The target is a CdiI immunity protein domain-containing protein from Mycobacteriaceae.

Target sequence: MTRADDFDNTSWKLRQFFGAYFHEDWSLDANDTEEVVEQYLAENRVSPEQAAKLAARIDQIIATHPESELKRVLFDTWGSYYAATAPETYATWLAEIAARFRQVT

Starting minibinder sequence: SKDYEITPLSFGGGKIEAIRVELKSERKANALVARLRNRFPGRVDVRPYPYYDSIRIIIMLPSPDIAEEVIEAIKEVLDQ

Folding the sequences together gives this model.
């Protein structure tokens, strides 16, 4: 499958978010998801419009995969090393991030 | 080579989608970050972070096609 290297700027930006901010050592660099998300928003000066697009893309990830696939998809496609531990699910983790992105003003 | 480590990352997909560099010299790490941002403007995302007594740099690639070019650029900076 051709990579989305030519037209899906939102997917590239989302991959930058997951890969560069939930990298393999993310927990040495931040204390929790909220801190990671705030670092990303500040360092990239994310606009409300772009944040809403990222949130919508996250919703699509949740909508197109059962919970049992999300760990693999988040790693294989998005480069995320985050490990959700019960009672947190990957879906609730993603929904939290999307909710925060929708609050960007 | 002996003062740094370059690790290609494929995230289970079989294609190189990011590169991690580890080194101890803050001066060389800063130089590398600046050089990659200047050499590949808007084409890579370069983020340094602390890792114990070292510095790691994650370099996100928009496509595996440029991985070799980026790796060679890293070596040019760090082999000096």
């Amino acid at each position: 499958m051709t990579r989305a290297d030519d037209f899906d700027n939102t997917s590239w930006k989302l991959r930058q978010f997951f890969g560069a901010y939930f990298h393999e050592d993310w927990s040495l660099d931040a204390n929790d998801t909220e801190e990671v998300v705030e670092q990303y928003l500040a360092e990239n000066r994310v606009s409300p419009e772009q944040a809403a697009k990222l949130a919508a893309r996250i919703d699509q990830i949740i909508a197109t995969h059962p919970e049992s696939e999300l760990k693999r998809v988040l790693f294989d496609t998005w480069g995320s090393y985050y490990a959700a531990t019960a009672p947190e699910t990957y879906a609730t983790w993603l929904a939290e991030i999307a909710a925060r992105f929708r609050q960007v003003t | 080579s002996k003062d740094y480590e370059i690790t290609p990352l494929s995230f289970g997909g079989g294609k190189i989608e990011a590169i991690r560099v580890e080194l101890k010299s803050e001066r060389k790490a800063n130089a590398l970050v600046a050089r990659l941002r200047n050499r590949f403007p808007g084409r890579v995302d370069v983020r340094p972070y602390p890792y114990y007594d070292s510095i790691r740099i994650i370099i996100m690639l928009p496509s595996p096609d440029i991985a070799e070019e980026v790796i060679e650029a890293i070596k040019e900076v760090l082999d000096q």

No experiment stands behind the structures or binding outcomes described here; all are computed predictions.

With R20Q in place, predicted binding is much weaker than for the starting design, our first template. The binder's Arg20, on strand 2, lies against the target's Glu24 and forms a salt bridge with it. Glutamine is shorter and neutral, so losing that charge pair is the likely cause, though the mutant cannot be placed reliably on the target.

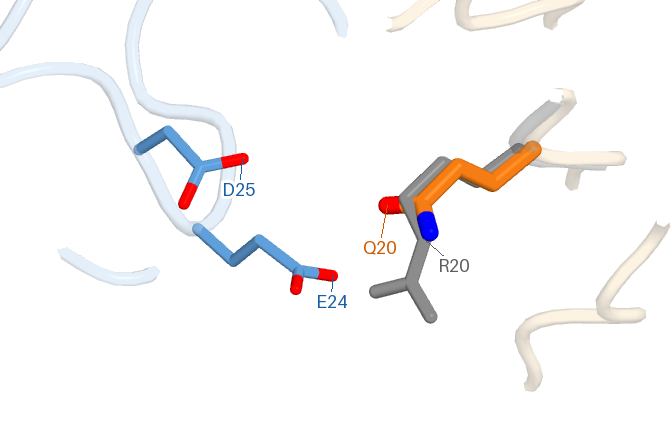
R20Q, with the old side chain in gray, the new one in orange, and the target's Glu24 and Asp25 in blue. Throughout, dashed lines are the polar contacts of just the one model drawn; the discussion ignores those that don't recur across predictions.

The Y52M, R56K double mutant is predicted to bind far less tightly than the template. In the template, loop residue Tyr52 rests on the target's Leu28, while Arg56 on strand 4 pairs with the target's Glu24 and Asp25. No convincing complex emerges for the mutant, and this result alone cannot separate the two mutations.

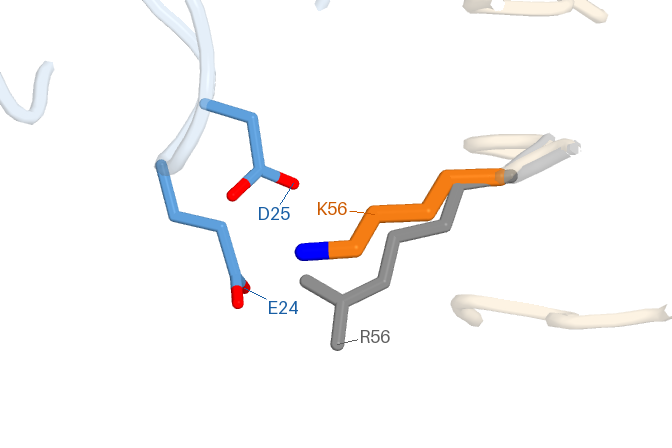
R56K beside the target's Glu24 and Asp25, with the mutant superposed on the template's pose.

Assessed for binding to the target, the R56A mutant comes out much weaker than the template in the prediction. Its binding mode is uncertain, but alanine cannot make either of the arginine's salt bridges. The target's acidic loop apparently needs a positive partner here.

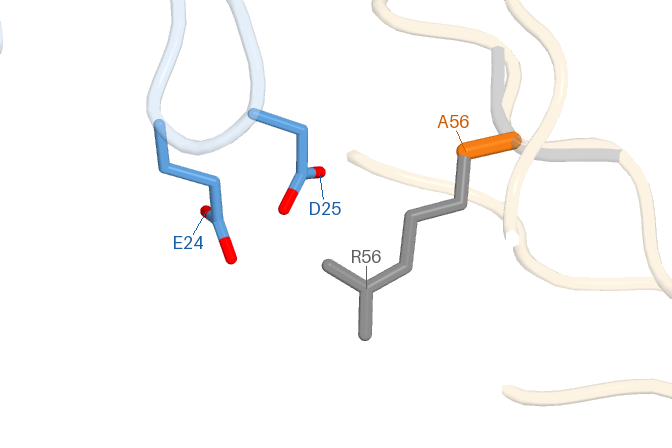
R56A overlaid on the template's pose, near the target's Glu24 and Asp25.

Y51F with M60L is a large loss for predicted binding. On binder strand 3, Phe51 keeps the tyrosine's contacts with the target's Asp25 and Leu28. On strand 4, Met60 lies across the target's Trp12, Arg15, Gly19 and Ala20, whereas Leu60 meets Gln16 instead. The whole binder shifts, and its Phe11 leaves the target's Phe75, Gly79 and Tyr81 for Arg15, Gln16 and Gly19. Branched leucine may fit this helical surface less well than flexible methionine, although neither mutation is tested alone.

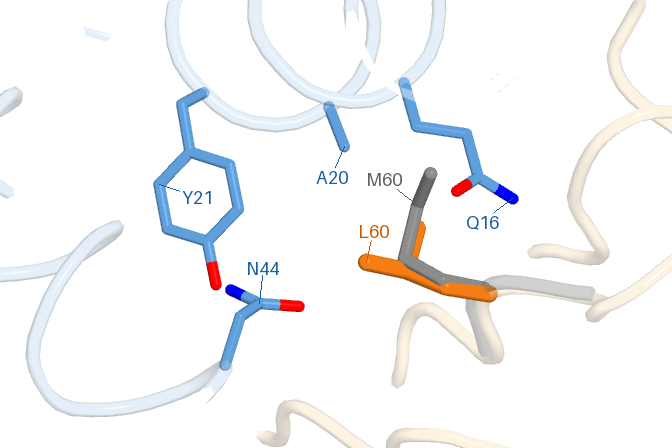
M60L among the target's Gln16, Ala20, Tyr21 and Asn44, with the old binder superposed on the new pose.

After R56K alone, computed binding deteriorates sharply, and no dependable pose is found. This mutation could therefore account for the earlier double mutant without any help from Y52M. Lysine keeps the charge, so this template probably relies on arginine's longer reach and broad guanidinium group to engage the target's Glu24 and Asp25 together.

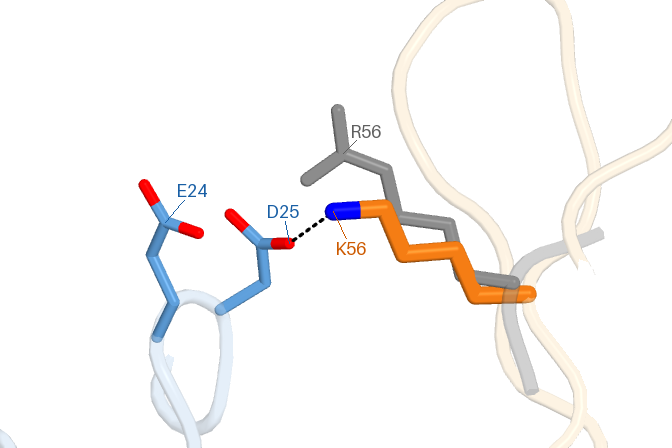
R56K next to the target's Glu24 and Asp25.

After R47K and P62R, the binder is predicted to hold the target much more tightly, and this mutant becomes the template. Arg47 on strand 3 forms salt bridges to the target's Asp29 and Glu43 and hydrogen bonds to Gln39 and the Ala20 backbone; Lys47 retains only the packing against Ala20 and Tyr21. In a binder loop, Arg62 preserves proline's contact with the target's Trp12 and adds a hydrogen bond to Asn9 and a backbone hydrogen bond to Arg15. Elsewhere, the binder's Asp45 gains contact with the target's Trp12, and its Arg56 lets go of the target's Glu24. The new bonds at position 62 are a plausible source of the gain, but the two mutations arrive together.

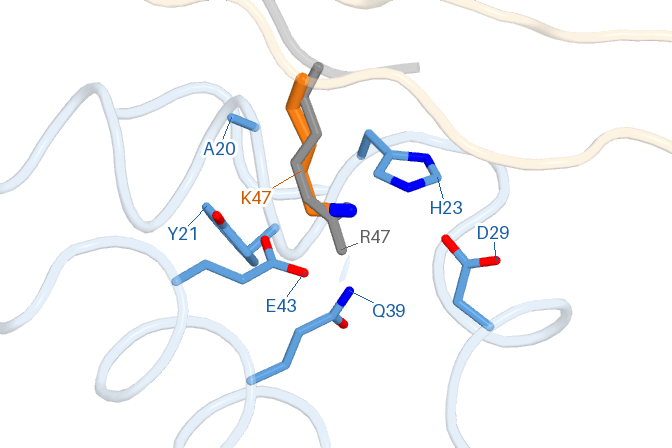
R47K with the target's Ala20, Tyr21, Asp29, Gln39 and Glu43.

With F11L in place, modelled binding is far weaker than for the new template. Phe11 extends from a binder loop to the target patch around Phe75, Gly79 and Tyr81. There is no trustworthy mutant complex to inspect, but leucine is also hydrophobic, so the ring's size and flat face seem to matter.

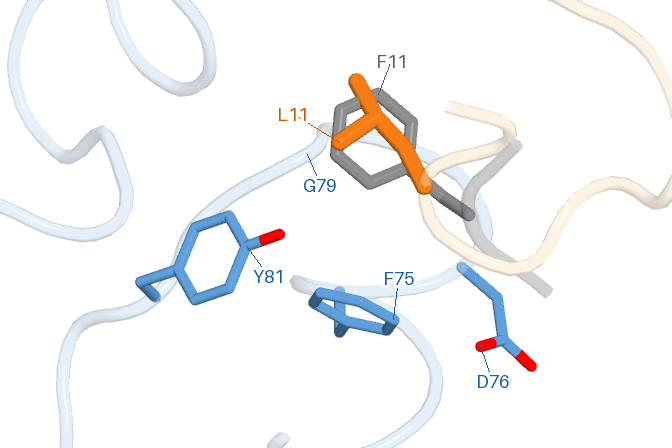
F11L overlaid on the template's pose, against the target's Phe75, Asp76, Gly79 and Tyr81.

The K47L mutant is expected to bind much less tightly than the template, and its placement is unresolved. The binder's Lys47 lays its aliphatic stem on the target's Ala20 and Tyr21. Leucine may be the wrong shape for that, and it also removes a positive charge from the neighbourhood of the target's Asp29 and Glu43.

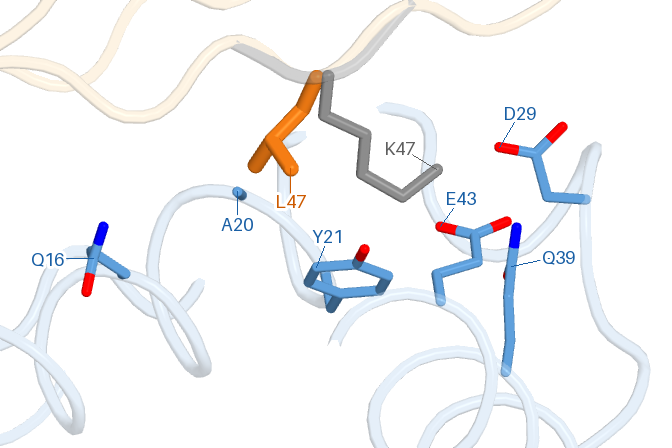
K47L superposed on the template's pose, near the target's Ala20, Tyr21, Asp29 and Glu43.

For the Y49T mutant, binding is computed to be much weaker than the template's. Tyr49 on binder strand 3 leans on the target's His23 and Asp25 and hydrogen-bonds to the latter. Threonine has a hydroxyl too, but presumably cannot reach as far or replace the ring; the prediction gives no firm pose to check this against.

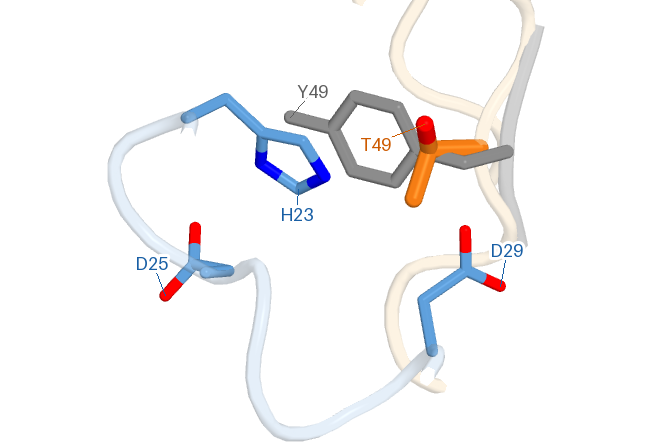
Y49T with the target's His23, Asp25 and Asp29.

F11L combined with V44L is a heavy loss for predicted binding. Of the target patch that Phe11 covers, Leu11 touches only Gly79. Binder position 44, on strand 3, just grazes the target's Trp12 as either valine or leucine. The binder's Tyr49 picks up the target's Asp29, but Leu61 and Arg62 lose their backbone hydrogen bonds to the target's Arg15. F11L is damaging enough alone to explain this, and V44L does not rescue it.

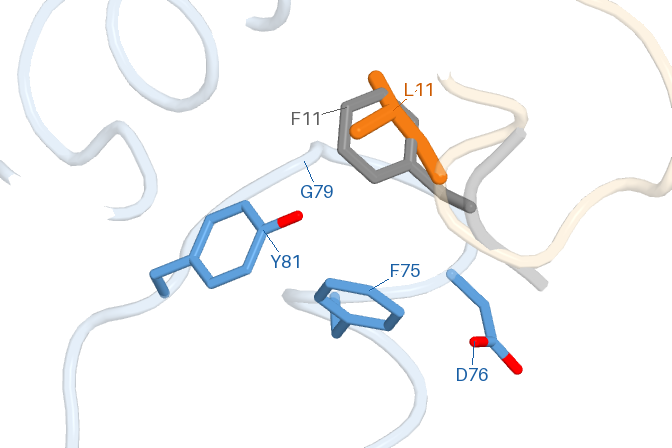
F11L beside the target's Phe75, Asp76, Gly79 and Tyr81.

After R62E, predicted binding deteriorates, though less severely. The binder's Glu62 keeps the packing on the target's Trp12 and the backbone bond to Arg15, but loses the hydrogen bond to Asn9. The bond between the binder's Asp45 and the target's Gln16 also disappears. These losses may explain the cost in this template, perhaps along with a new negative charge near the target's Asp8.

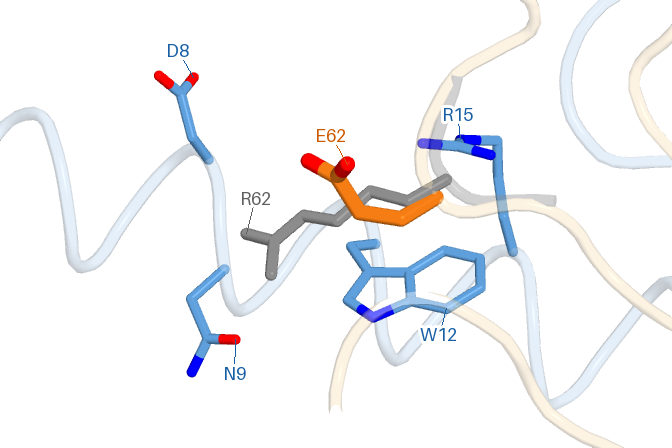
R62E with the target's Asp8, Asn9, Trp12 and Arg15.

After D45F, the binder is modelled as gripping the target more tightly than the template does, and the mutation is carried forward. Asp45 on strand 3 touches the target's Trp12 and Gln16 and hydrogen-bonds to the glutamine. Phe45 gives up that bond but keeps both neighbours and extends to the target's Ala20, Tyr21 and Asn44, while the binder's Met60 loses contact with that alanine. A ring probably suits this partly nonpolar surface better than a carboxylate, which is costly to strip of water.

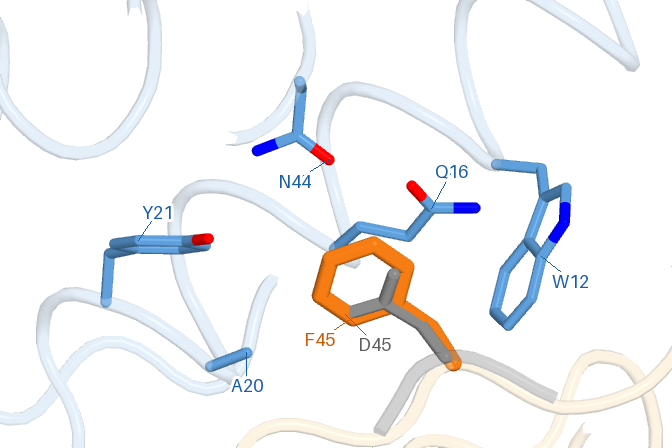
D45F among the target's Trp12, Gln16, Ala20, Tyr21 and Asn44.

With G42I in place, predicted binding falls far below that of the updated template, and no reliable complex is obtained. The binder's Gly42 only brushes the target's Trp12, so the contacts do not explain the result. A bulky, beta-branched residue might crowd the tryptophan or distort a loop that needs glycine's backbone freedom.

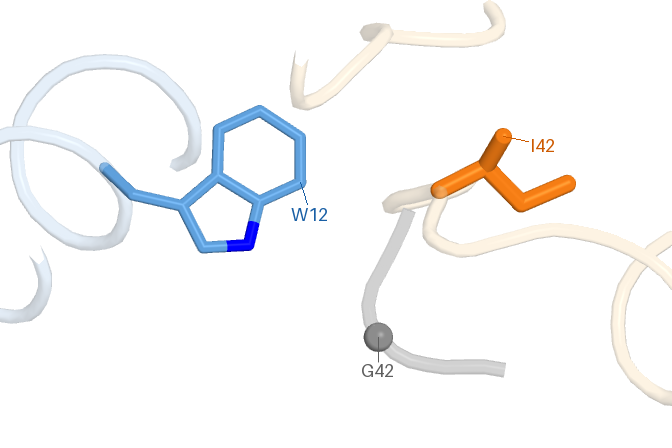
G42I overlaid on the template's pose, beside the target's Trp12.

The R56K, R62E double mutant is predicted to bind about as tightly as the template, which is retained. Lys56 maintains the salt bridge to the target's Asp25. Glu62 again loses the target's Asn9 while keeping Trp12 and Arg15, and the binder's Gly42 gains a backbone hydrogen bond to that tryptophan. Each mutation is harmful in an earlier template, so the new bond or the support of Phe45 may be compensating.

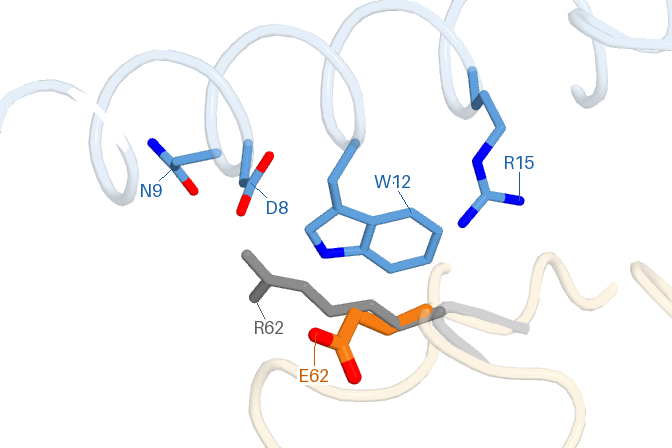
R62E in the double mutant, with the target's Asp8, Asn9, Trp12 and Arg15.

Assessed against the template, the M60R mutant binds far less strongly in the prediction. Met60 sits on the target's Trp12 and Gly19; Arg60 reaches instead to the target's Tyr21, the Ala20 backbone and Asp29, where it makes a salt bridge. Meanwhile the binder's Ile58 loses the target's His23, and Leu61 loses its backbone bond to the target's Arg15. The new polar contacts seem a poor exchange for methionine's fit and the seating of strand 4.

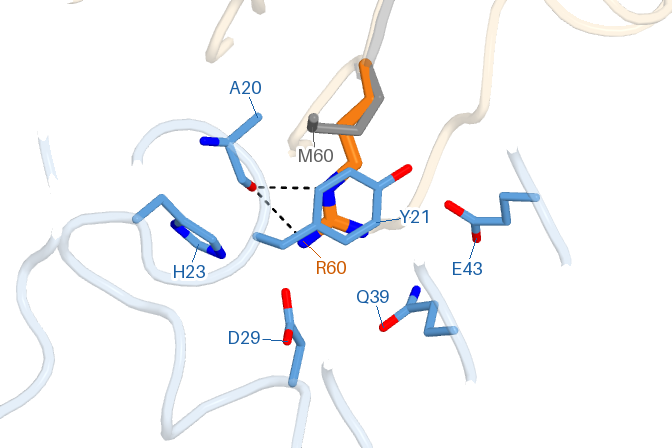
M60R near the target's Ala20, Tyr21, His23 and Asp29, with the old binder superposed on the new pose.

The reversion K47R is neutral for predicted binding, so Lys47 stays. Arginine recovers its salt bridges to the target's Asp29 and Glu43 and hydrogen-bonds to Tyr21, Gln39 and the Ala20 backbone. The cost of desolvating and ordering these groups may cancel their benefit. This also hints that P62R drives the earlier joint gain, although the background has since changed.

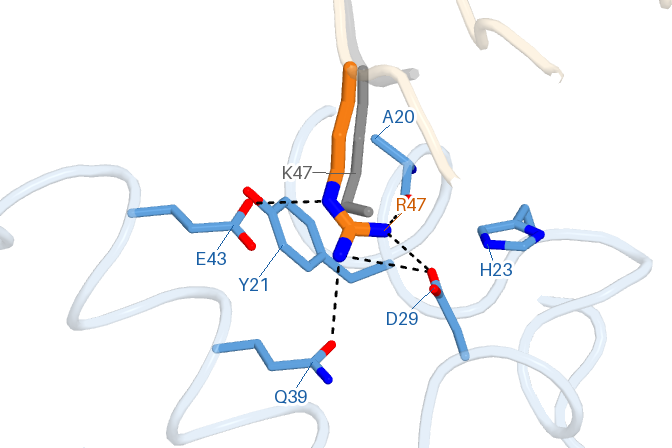
K47R with the target's Ala20, Tyr21, Asp29, Gln39 and Glu43.

After R56K on this template, computed binding remains comparable, and Arg56 is kept. Either side chain forms a salt bridge with the target's Asp25. In the starting design, where the same mutation is very costly, arginine also engages the target's Glu24. Lysine appears sufficient once only the aspartate is involved, a reminder that a conservative substitution depends on its surroundings.

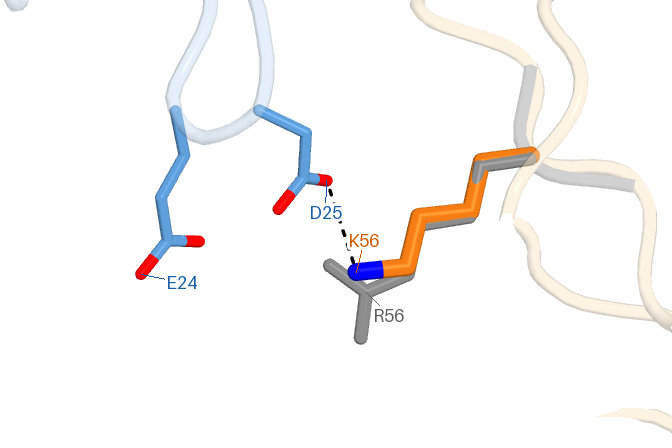
R56K alongside the target's Glu24 and Asp25.

The best design overall carries D45F, R47K and P62R. It is predicted to bind much more strongly than the starting design, and its interface is modelled with confidence.

Final sequence: SKDYEITPLSFGGGKIEAIRVELKSERKANALVARLRNRFPGRVFVKPYPYYDSIRIIIMLRSPDIAEEVIEAIKEVLDQ

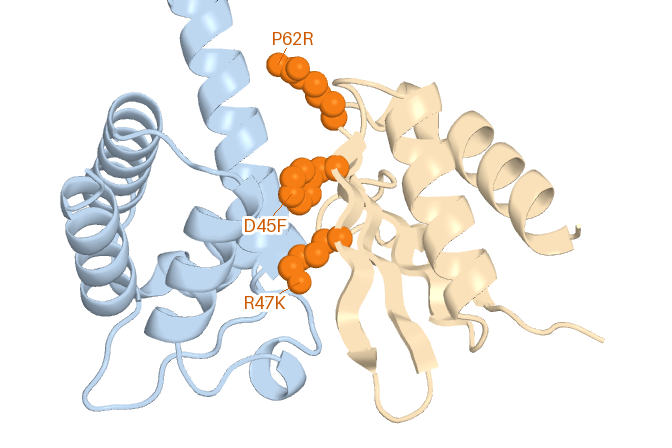
The final complex, with the target in pale blue, the binder in pale orange, and the side chains changed by D45F, R47K and P62R as orange spheres.

The predictions favor a binder that covers the target's helical surface from Trp12 to Tyr21 with nonpolar side chains: an aromatic ring at 45 and methionine at 60, alongside Ile58. Binder residues 61 and 62 should keep their backbone bonds to the target's Arg15, which also pairs with the binder's Glu17. Arginine is the safer choice at 62, with glutamate tolerated only in a later double mutant. The target's acidic loop at Glu24 and Asp25 calls for the binder's Arg20, Tyr49 and a positive residue at 56, most dependably arginine, while Tyr51 and Tyr52 cover the target's Leu28. Binder position 47 takes lysine or arginine, and position 11 wants phenylalanine against the target's Phe75 and Tyr81. The changes to avoid in the binder are removing the positive charge at 20, 47 or 56, shrinking the aromatics at 11 or 49, putting leucine or arginine at 60, and replacing Gly42 with a bulky residue such as isoleucine.